# Refining a Minibinder Against an AbiEii/AbiGii Toxin Family Protein

The target was a nucleotidyl transferase of the AbiEii/AbiGii toxin family, from the Terrabacteria group.

Target sequence: ECLVGVPAAVAVPCMTIPWQIAQKLHAVTAVLEEPKVNDRAHDLVDLQLLEGLLLDADLMPTRSACIAIFEARAQHPWPPRVATLPHWPLIYAGALEGLDHLELARTVDAAAQAVQRFVARIDRATKR

Starting binder sequence: SKEAVEEIKSRLEKFFEENNIPAIVRIRREEGGYYLWVAVREEHMEKYMKGFERIVREWLEENQ

Co-folded model of the target and the binder:
Amino acid sequence: ECLVGVPAAVAVPCMTIPWQIAQKLHAVTAVLEEPKVNDRAHDLVDLQLLEGLLLDADLMPTRSACIAIFEARAQHPWPPRVATLPHWPLIYAGALEGLDHLELARTVDAAAQAVQRFVARIDRATKR
Amino acid sequence: SKEAVEEIKSRLEKFFEENNIPAIVRIRREEGGYYLWVAVREEHMEKYMKGFERIVREWLEENQ
Repeated sequence: ECLVGVPAAVAVPCMTIPWQIAQKLHAVTAVLEEPKVNDRAHDLVDLQLLEGLLLDADLMPTRSACIAIFEARAQHPWPPRVATLPHWPLIYAGALEGLDHLELARTVDAAAQAVQRFVARIDRATKR
Repeated sequence: SKEAVEEIKSRLEKFFEENNIPAIVRIRREEGGYYLWVAVREEHMEKYMKGFERIVREWLEENQ
């Protein structure tokens, strides 16, 4: 659950899967102030991979992380709408490189729909 | 470097496969170079951290 650099893999805080999901959901749904544009379409691939890694795990920690991240950033509300941008199809296709063997959405629009369903699953999570 | 990251990714994938650890390992290009994105379930975190440390140590010894 960590990003590590090689050879510079030093003291980088490890983020748990719930926090990684929350960060990526926030990043991929952000509306950036011009001249910046959101080019995080690769996070749609990552989110599908992370959902698969969780399987049937309890989503309450993920829900808590999402609410906390979206509240702390205070840029757009939880739950977000997962939309695509016109330049994303090529970015998304590139992010799929090497992943043909996995059951991932093959278009960016299908990926956005899959991630939107994941958001809904997270938002429905209840304490156990 | 990119070549080092790719080699370590390959060794880490083999480690996960041998230990039956479901994991994500992908290469990311960020400011400052190439990095590995790794995600494992919490129950495998300790084993992953130890295995990764060994892989990096072995790589460094081979490339010095």

All structures and outcomes here were computed rather than measured, with each design judged at its predicted interface.

## Design 1

The binder received Val5→Phe and Ala39→Tyr. Val5, in the first helix, rested against target Val6, while Ala39, in the second strand, grazed target Glu1, Ile17, Gln20, Leu50 and Leu53. The changes were predicted to render the binder far less potent than the starting design, which remained the incumbent. No reliable binding pose emerged. Tyrosine may have been too large for the space around position 39, although Phe5 could also have been responsible.

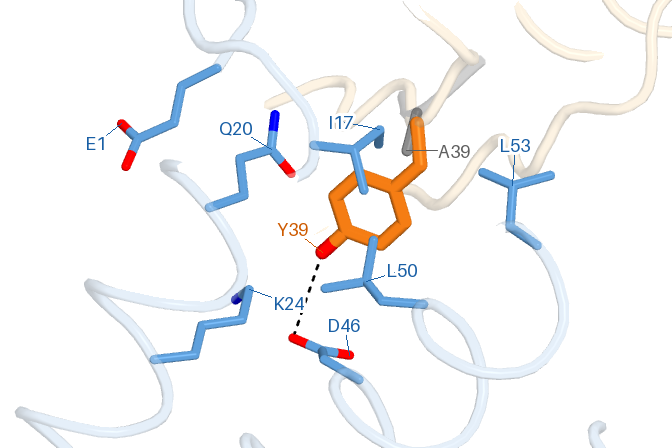
Ala39→Tyr, with the old side chain in gray, the new one in orange, and target residues including Ile17, Gln20, Leu50 and Leu53 in blue. In every panel, a dashed line is a polar contact in that particular model; only those that persist from model to model count as bonds in the text.

## Design 2

Ala23→Ile altered a binder loop residue that brushed target Leu53, and Tyr35→Ile replaced a second-strand residue lying against target Val4 and Gly5. Predicted binding was reduced, and both changes were dropped. The binder could not be placed with confidence, leaving no contacts to explain the loss.

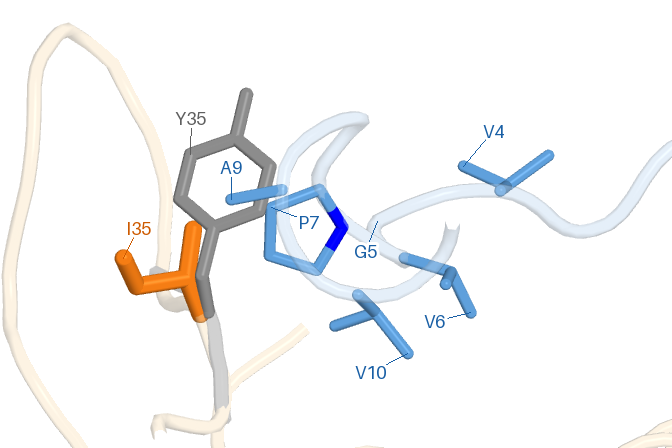
Tyr35→Ile beside target Val4, Gly5 and Val6.

## Design 3

Ser1→Arg was paired with Ile24→Phe. The binder's terminal Ser1 only skimmed target Val6 and Pro7, whereas Ile24, in the first strand, nestled against target Leu49, Leu50 and Leu53. Computed affinity fell, and the incumbent stood. No dependable pose was found. A rigid aromatic ring may fit this leucine cluster less well than isoleucine, but that change was not tested alone.

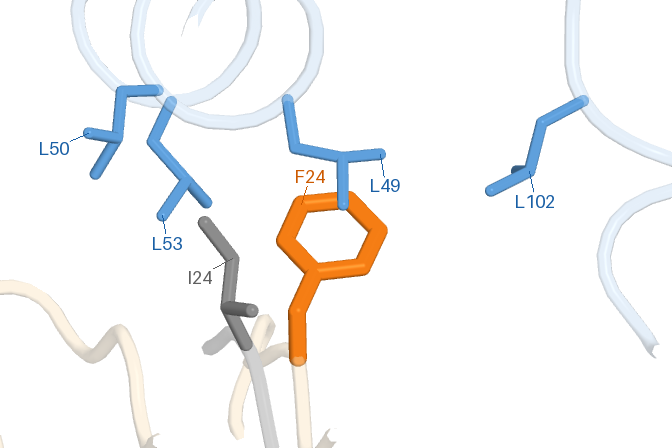
Ile24→Phe with target Leu49, Leu50, Leu53 and Leu102.

## Design 4

Phe52→Glu put a charge in the binder's second helix, where phenylalanine had touched target Val4. As a predicted binder, this design ranked alongside the incumbent and was not adopted. Glu52 still reached target Val4, although binder Tyr35 no longer did. The aromatic ring at position 52 therefore seemed dispensable.

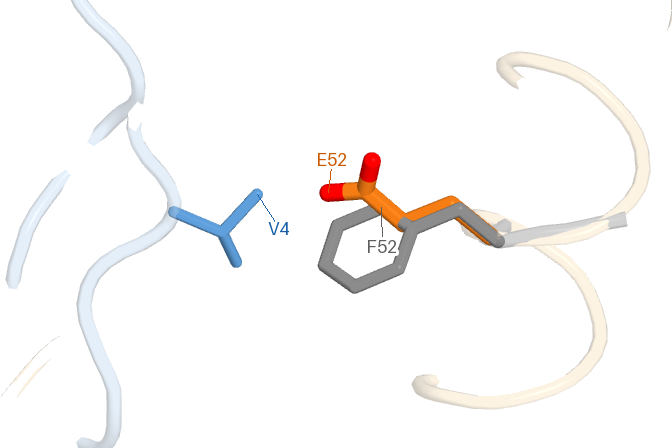
Phe52→Glu next to target Val4.

## Design 5

The binder's second strand received Val38→Ala and its second helix Met49→Trp. Val38 had shared a backbone hydrogen bond with target Cys2, and Met49 had leaned on target Cys14. Modelled target engagement was comparable to that of the incumbent, which was retained.

The pose shifted: Ala38 only grazed target Pro13 and Gln20, Trp49 met target Cys2, and binder positions 36 and 38 lost their backbone bonds to the target. New packing of binder Tyr35, Phe52 and Val56 against target Ala11, Val12 and Val6, respectively, may have compensated.

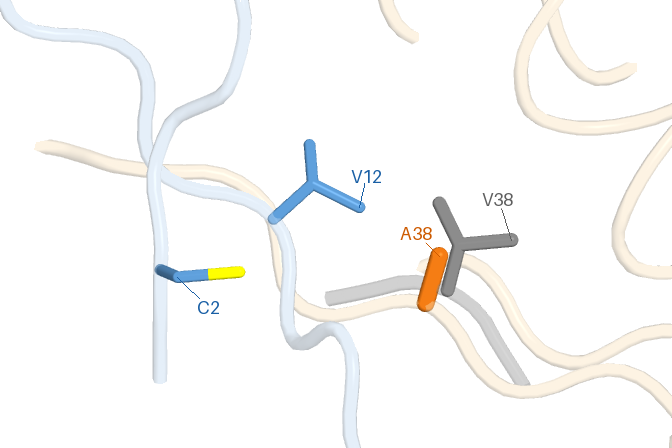
Val38→Ala with target Cys2 and Val12.

## Design 6

Leu36→Tyr came with Glu42→Tyr. Binder Leu36, in the second strand, formed a backbone hydrogen bond with target Val4, while Glu42, in the second helix, had no lasting target contact. The pair was predicted to make the binder less potent and was discarded. Without a trustworthy pose, the cause remained unclear, since tyrosine can form the same backbone bonds as leucine.

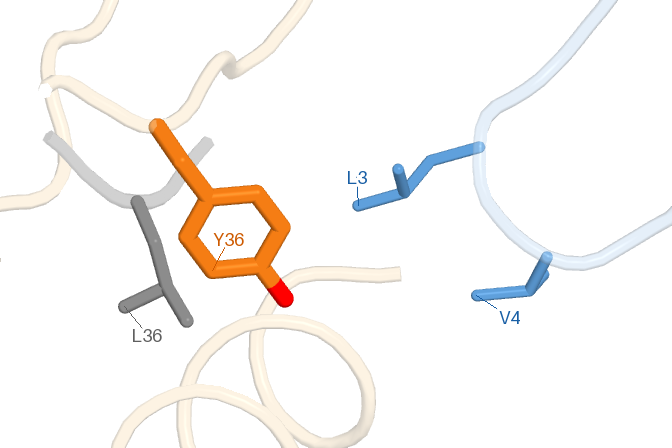
Leu36→Tyr near target Leu3 and Val4.

## Design 7

Ala23→Ser and Met45→Gln made two binder positions more polar. The loop alanine had lightly touched target Leu53, and the second-helix methionine had lain against target Glu1. Predicted binding was essentially unchanged, so the incumbent stayed.

Ser23 kept the light touch, while Gln45 found no steady partner. In a shifted pose, binder Leu60 met target Pro7, perhaps offsetting the contacts that binder Tyr35 and Leu36 lost around target Val4.

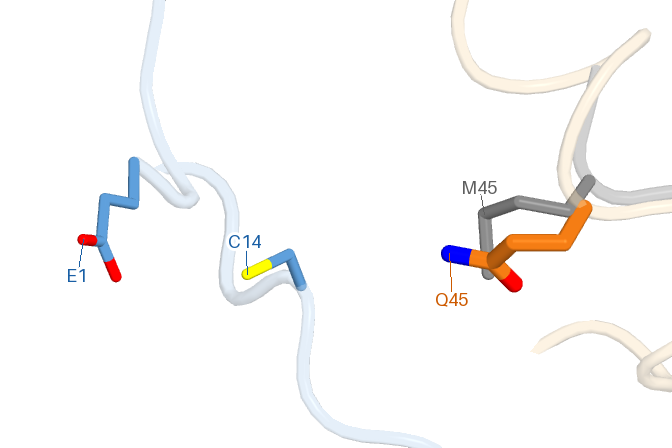
Met45→Gln with target Glu1 and Cys14.

## Design 8

Val56→Ser changed a residue in the binder's second helix that had no persistent contact with the target. Computed affinity rose, and this design became the incumbent. Ser56 made no steady contact either, so the gain, though attributable to this single change, was not explained by the contacts.

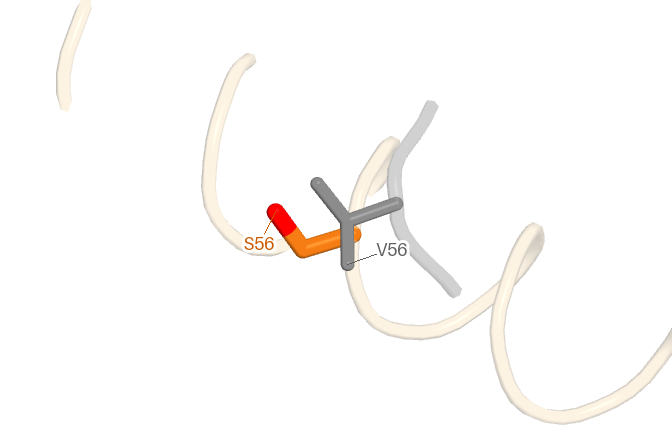
Val56→Ser, with no target residue close enough to be drawn.

## Design 9

Tyr48→Met and Gly51→Ala both lay in the binder's second helix, where neither original residue consistently touched the target. In the prediction, the design ranked below the incumbent and was set aside. Neither new residue engaged the target, and binder Tyr35 lost its packing against target Val4, suggesting an indirect effect.

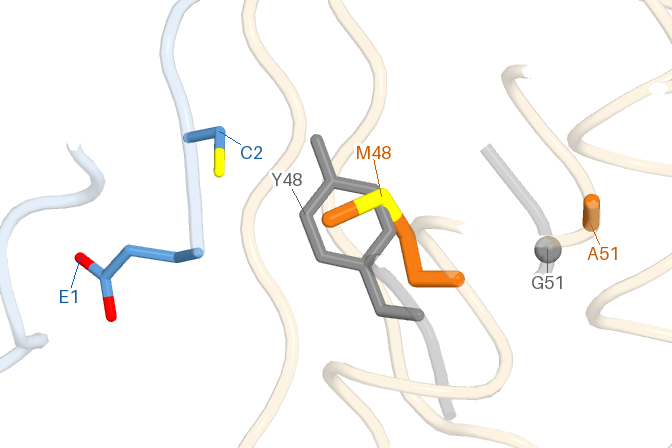
Tyr48→Met and Gly51→Ala with target Glu1 and Cys2.

## Design 10

The binder received Glu30→Phe in a loop, Tyr34→Asp and Ala39→Val in the second strand, and Phe52→Glu in the second helix. Glu30 and Tyr34 had lacked steady target contacts, Ala39 had grazed target Ile17, Gln20, Leu50 and Leu53, and Phe52 had rested on target Val4. Modelled engagement improved, and all four changes were carried forward.

Val39 packed against target Glu1, Ile17, Leu50 and Leu53, and binder Arg41 gained packing with Leu53. Phe30 only brushed target Leu3, while Asp34 and Glu52 had no steady partners. Valine's two extra methyl groups plausibly filled a hydrophobic space that alanine left open, though their contribution was not isolated.

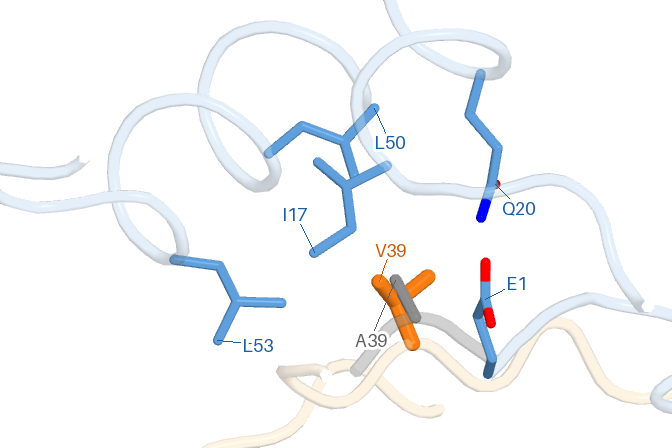
Ala39→Val among target Glu1, Ile17, Gln20, Leu50 and Leu53.

## Design 11

Tyr35→Gly removed a second-strand side chain that lay against target Val4, and Leu60→Arg replaced a second-helix residue with no regular target contact. Together they were predicted to render the binder more potent, and both entered the incumbent.

Gly35 only skimmed target Val4 and Gly5, Arg60 had no steady partner, and binder Ile8 gained contact with target Val6. Removing the ring may have let the binder settle differently, or arginine may have better suited a position away from the interface.

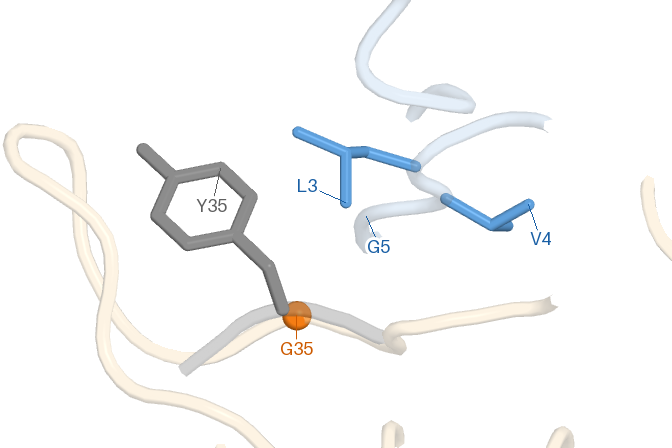
Tyr35→Gly beside target Leu3, Val4 and Gly5.

## Design 12

Ala4→Asp in the first helix and Val40→Ile in a loop accompanied two reversions, Phe30→Glu and Val39→Ala. Binder Ala4 and Phe30 had no stable target contacts. Val39 sat against target Glu1, Ile17, Leu50 and Leu53, and Val40 brushed the same residues except Leu50. Predicted binding was reduced, and the incumbent was kept.

The pose moved, Glu30 met target Leu3, and Asp4 found no partner. Ala39 and Ile40 made only glancing contacts, both including target Leu53. The loss was consistent with a useful role for Val39, although the other changes could have contributed.

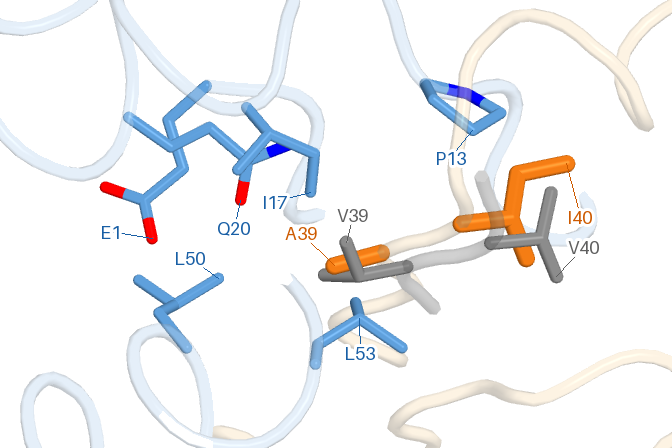
Val39→Ala and Val40→Ile with target residues including Pro13, Ile17, Leu50 and Leu53.

## Design 13

Tyr48→Met was made alone, replacing a second-helix residue that now lightly touched target Cys2 and Val4. Computed affinity held steady, and the change was not kept. Met48 had no lasting target contact. This pointed to Gly51→Ala, or the combination, as the liability in Design 9, though the incumbent had changed since then.

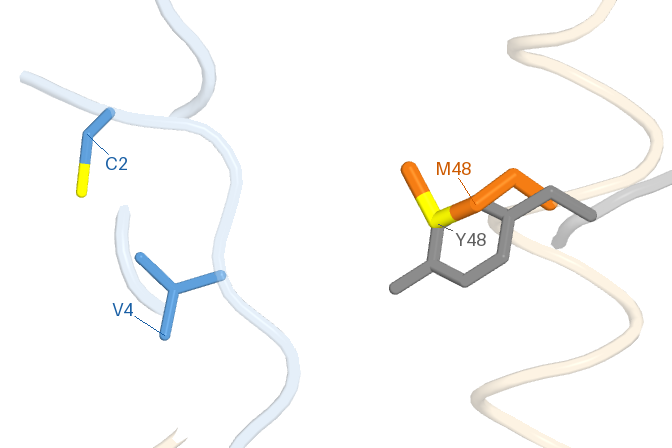
Tyr48→Met near target Cys2 and Val4.

## Design 14

Ala23→Ser and Met45→Gln were applied again. As before, binder Ala23 grazed target Leu53 and Met45 rested on target Glu1. With these changes, the design ranked above the incumbent as a predicted binder and replaced it.

Ser23 still brushed Leu53 and Gln45 had no steady partner, but binder Arg41 gained a hydrogen bond to the backbone of target Leu53, which may account for the improvement. The same pair had been neutral in Design 7, showing that an effect can depend on the surrounding sequence.

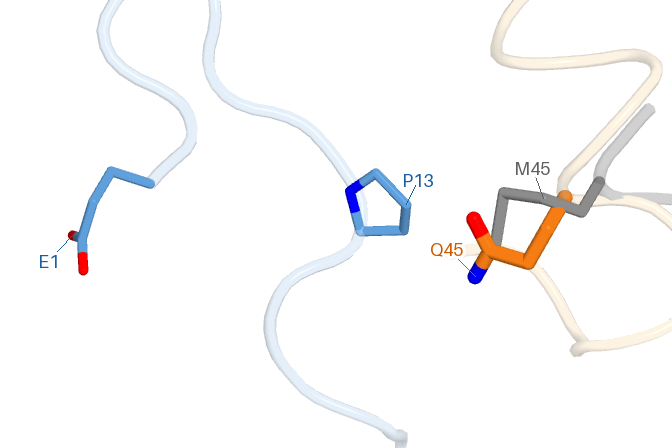
Met45→Gln with target Glu1 and Pro13.

## Design 15

Ile8→Met altered the binder's first helix and Ser56→Ile its second. Ile8 had no steady target contact in this incumbent, and Ser56 just reached target Ala8. Modelled engagement was comparable, and neither change was adopted. The pose shifted and both new side chains lay against target Leu3, so added hydrophobic contact there apparently brought no net benefit.

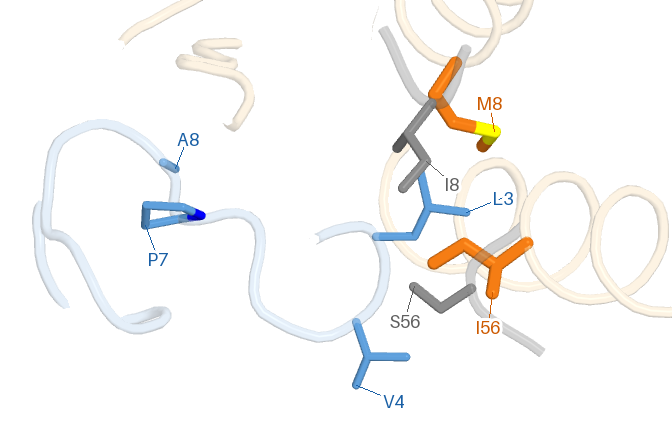
Ile8→Met and Ser56→Ile with target Leu3, Val4, Pro7 and Ala8.

## Design 16

The binder received Pro22→Arg, Arg26→Tyr, Val39→Thr and Met49→Val. Loop residue Pro22 had skimmed target Leu53, while first-strand Arg26 had hydrogen-bonded to the backbone of target Ala95 and leaned on Leu99. Val39 had packed against target Ile17, Leu50 and Leu53, and Met49 had no steady contact. The changes were predicted to make the binder far less potent, and all were rejected.

Tyr26 kept contact with target Leu99 but lost the hydrogen bond. Thr39 bonded to target Gln20 and retained Ile17 and Leu53, but lost Leu50. Arg22 bonded to the backbone of target Gly52 and touched Leu55. The new bonds may have failed to repay the loss of Arg26 or the cost of placing a hydroxyl among hydrophobic residues.

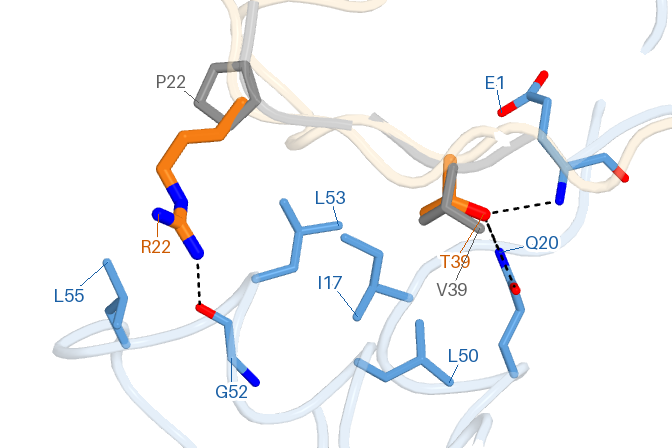
Val39→Thr and Pro22→Arg with target residues including Ile17, Gln20, Leu50, Gly52 and Leu55.

## What the target wants from a binder

Design 14 was the best overall and was predicted to bind far better than the start. It carried Ala23→Ser, Glu30→Phe, Tyr34→Asp, Tyr35→Gly, Ala39→Val, Met45→Gln, Phe52→Glu, Val56→Ser and Leu60→Arg.

Final binder sequence: SKEAVEEIKSRLEKFFEENNIPSIVRIRRFEGGDGLWVVVREEHQEKYMKGEERISREWREENQ

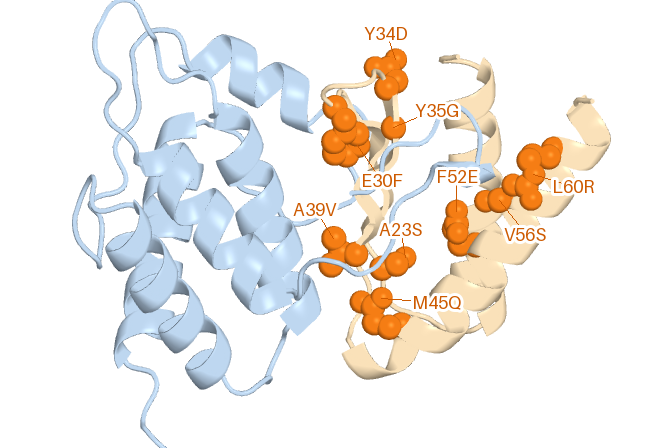
The final complex, with the target in pale blue, the binder in pale orange, and side chains that differ from the start as orange spheres.

Six binder positions carried the confidently predicted interface. Ile24 and Val39 covered the hydrophobic patch formed by target Ile17, Leu49, Leu50 and Leu53. Trp37 lay against target Lys24, Asp46 and Leu50 and hydrogen-bonded to Gln20. Three arginines supplied polar anchors: Arg26 bonded to the backbone of target Ala95 and rested on Leu99, Arg28 formed a salt bridge with target Asp46, and Arg41 bonded to the backbones of target Leu53 and Leu54.

The predictions favor branched aliphatic side chains at binder positions 24 and 39, with Trp37 and the three arginines retained, although positions 28, 37 and 41 were never varied. They accept polar residues at 45, 52, 56 and 60 and glycine at 35, and they did not reliably reward extra packing against the target's N-terminal segment. They disfavor designs with an aromatic ring at 24 or 39, alanine or threonine in place of Val39, or tyrosine in place of Arg26, with the caution that each of these changes was tested only alongside others.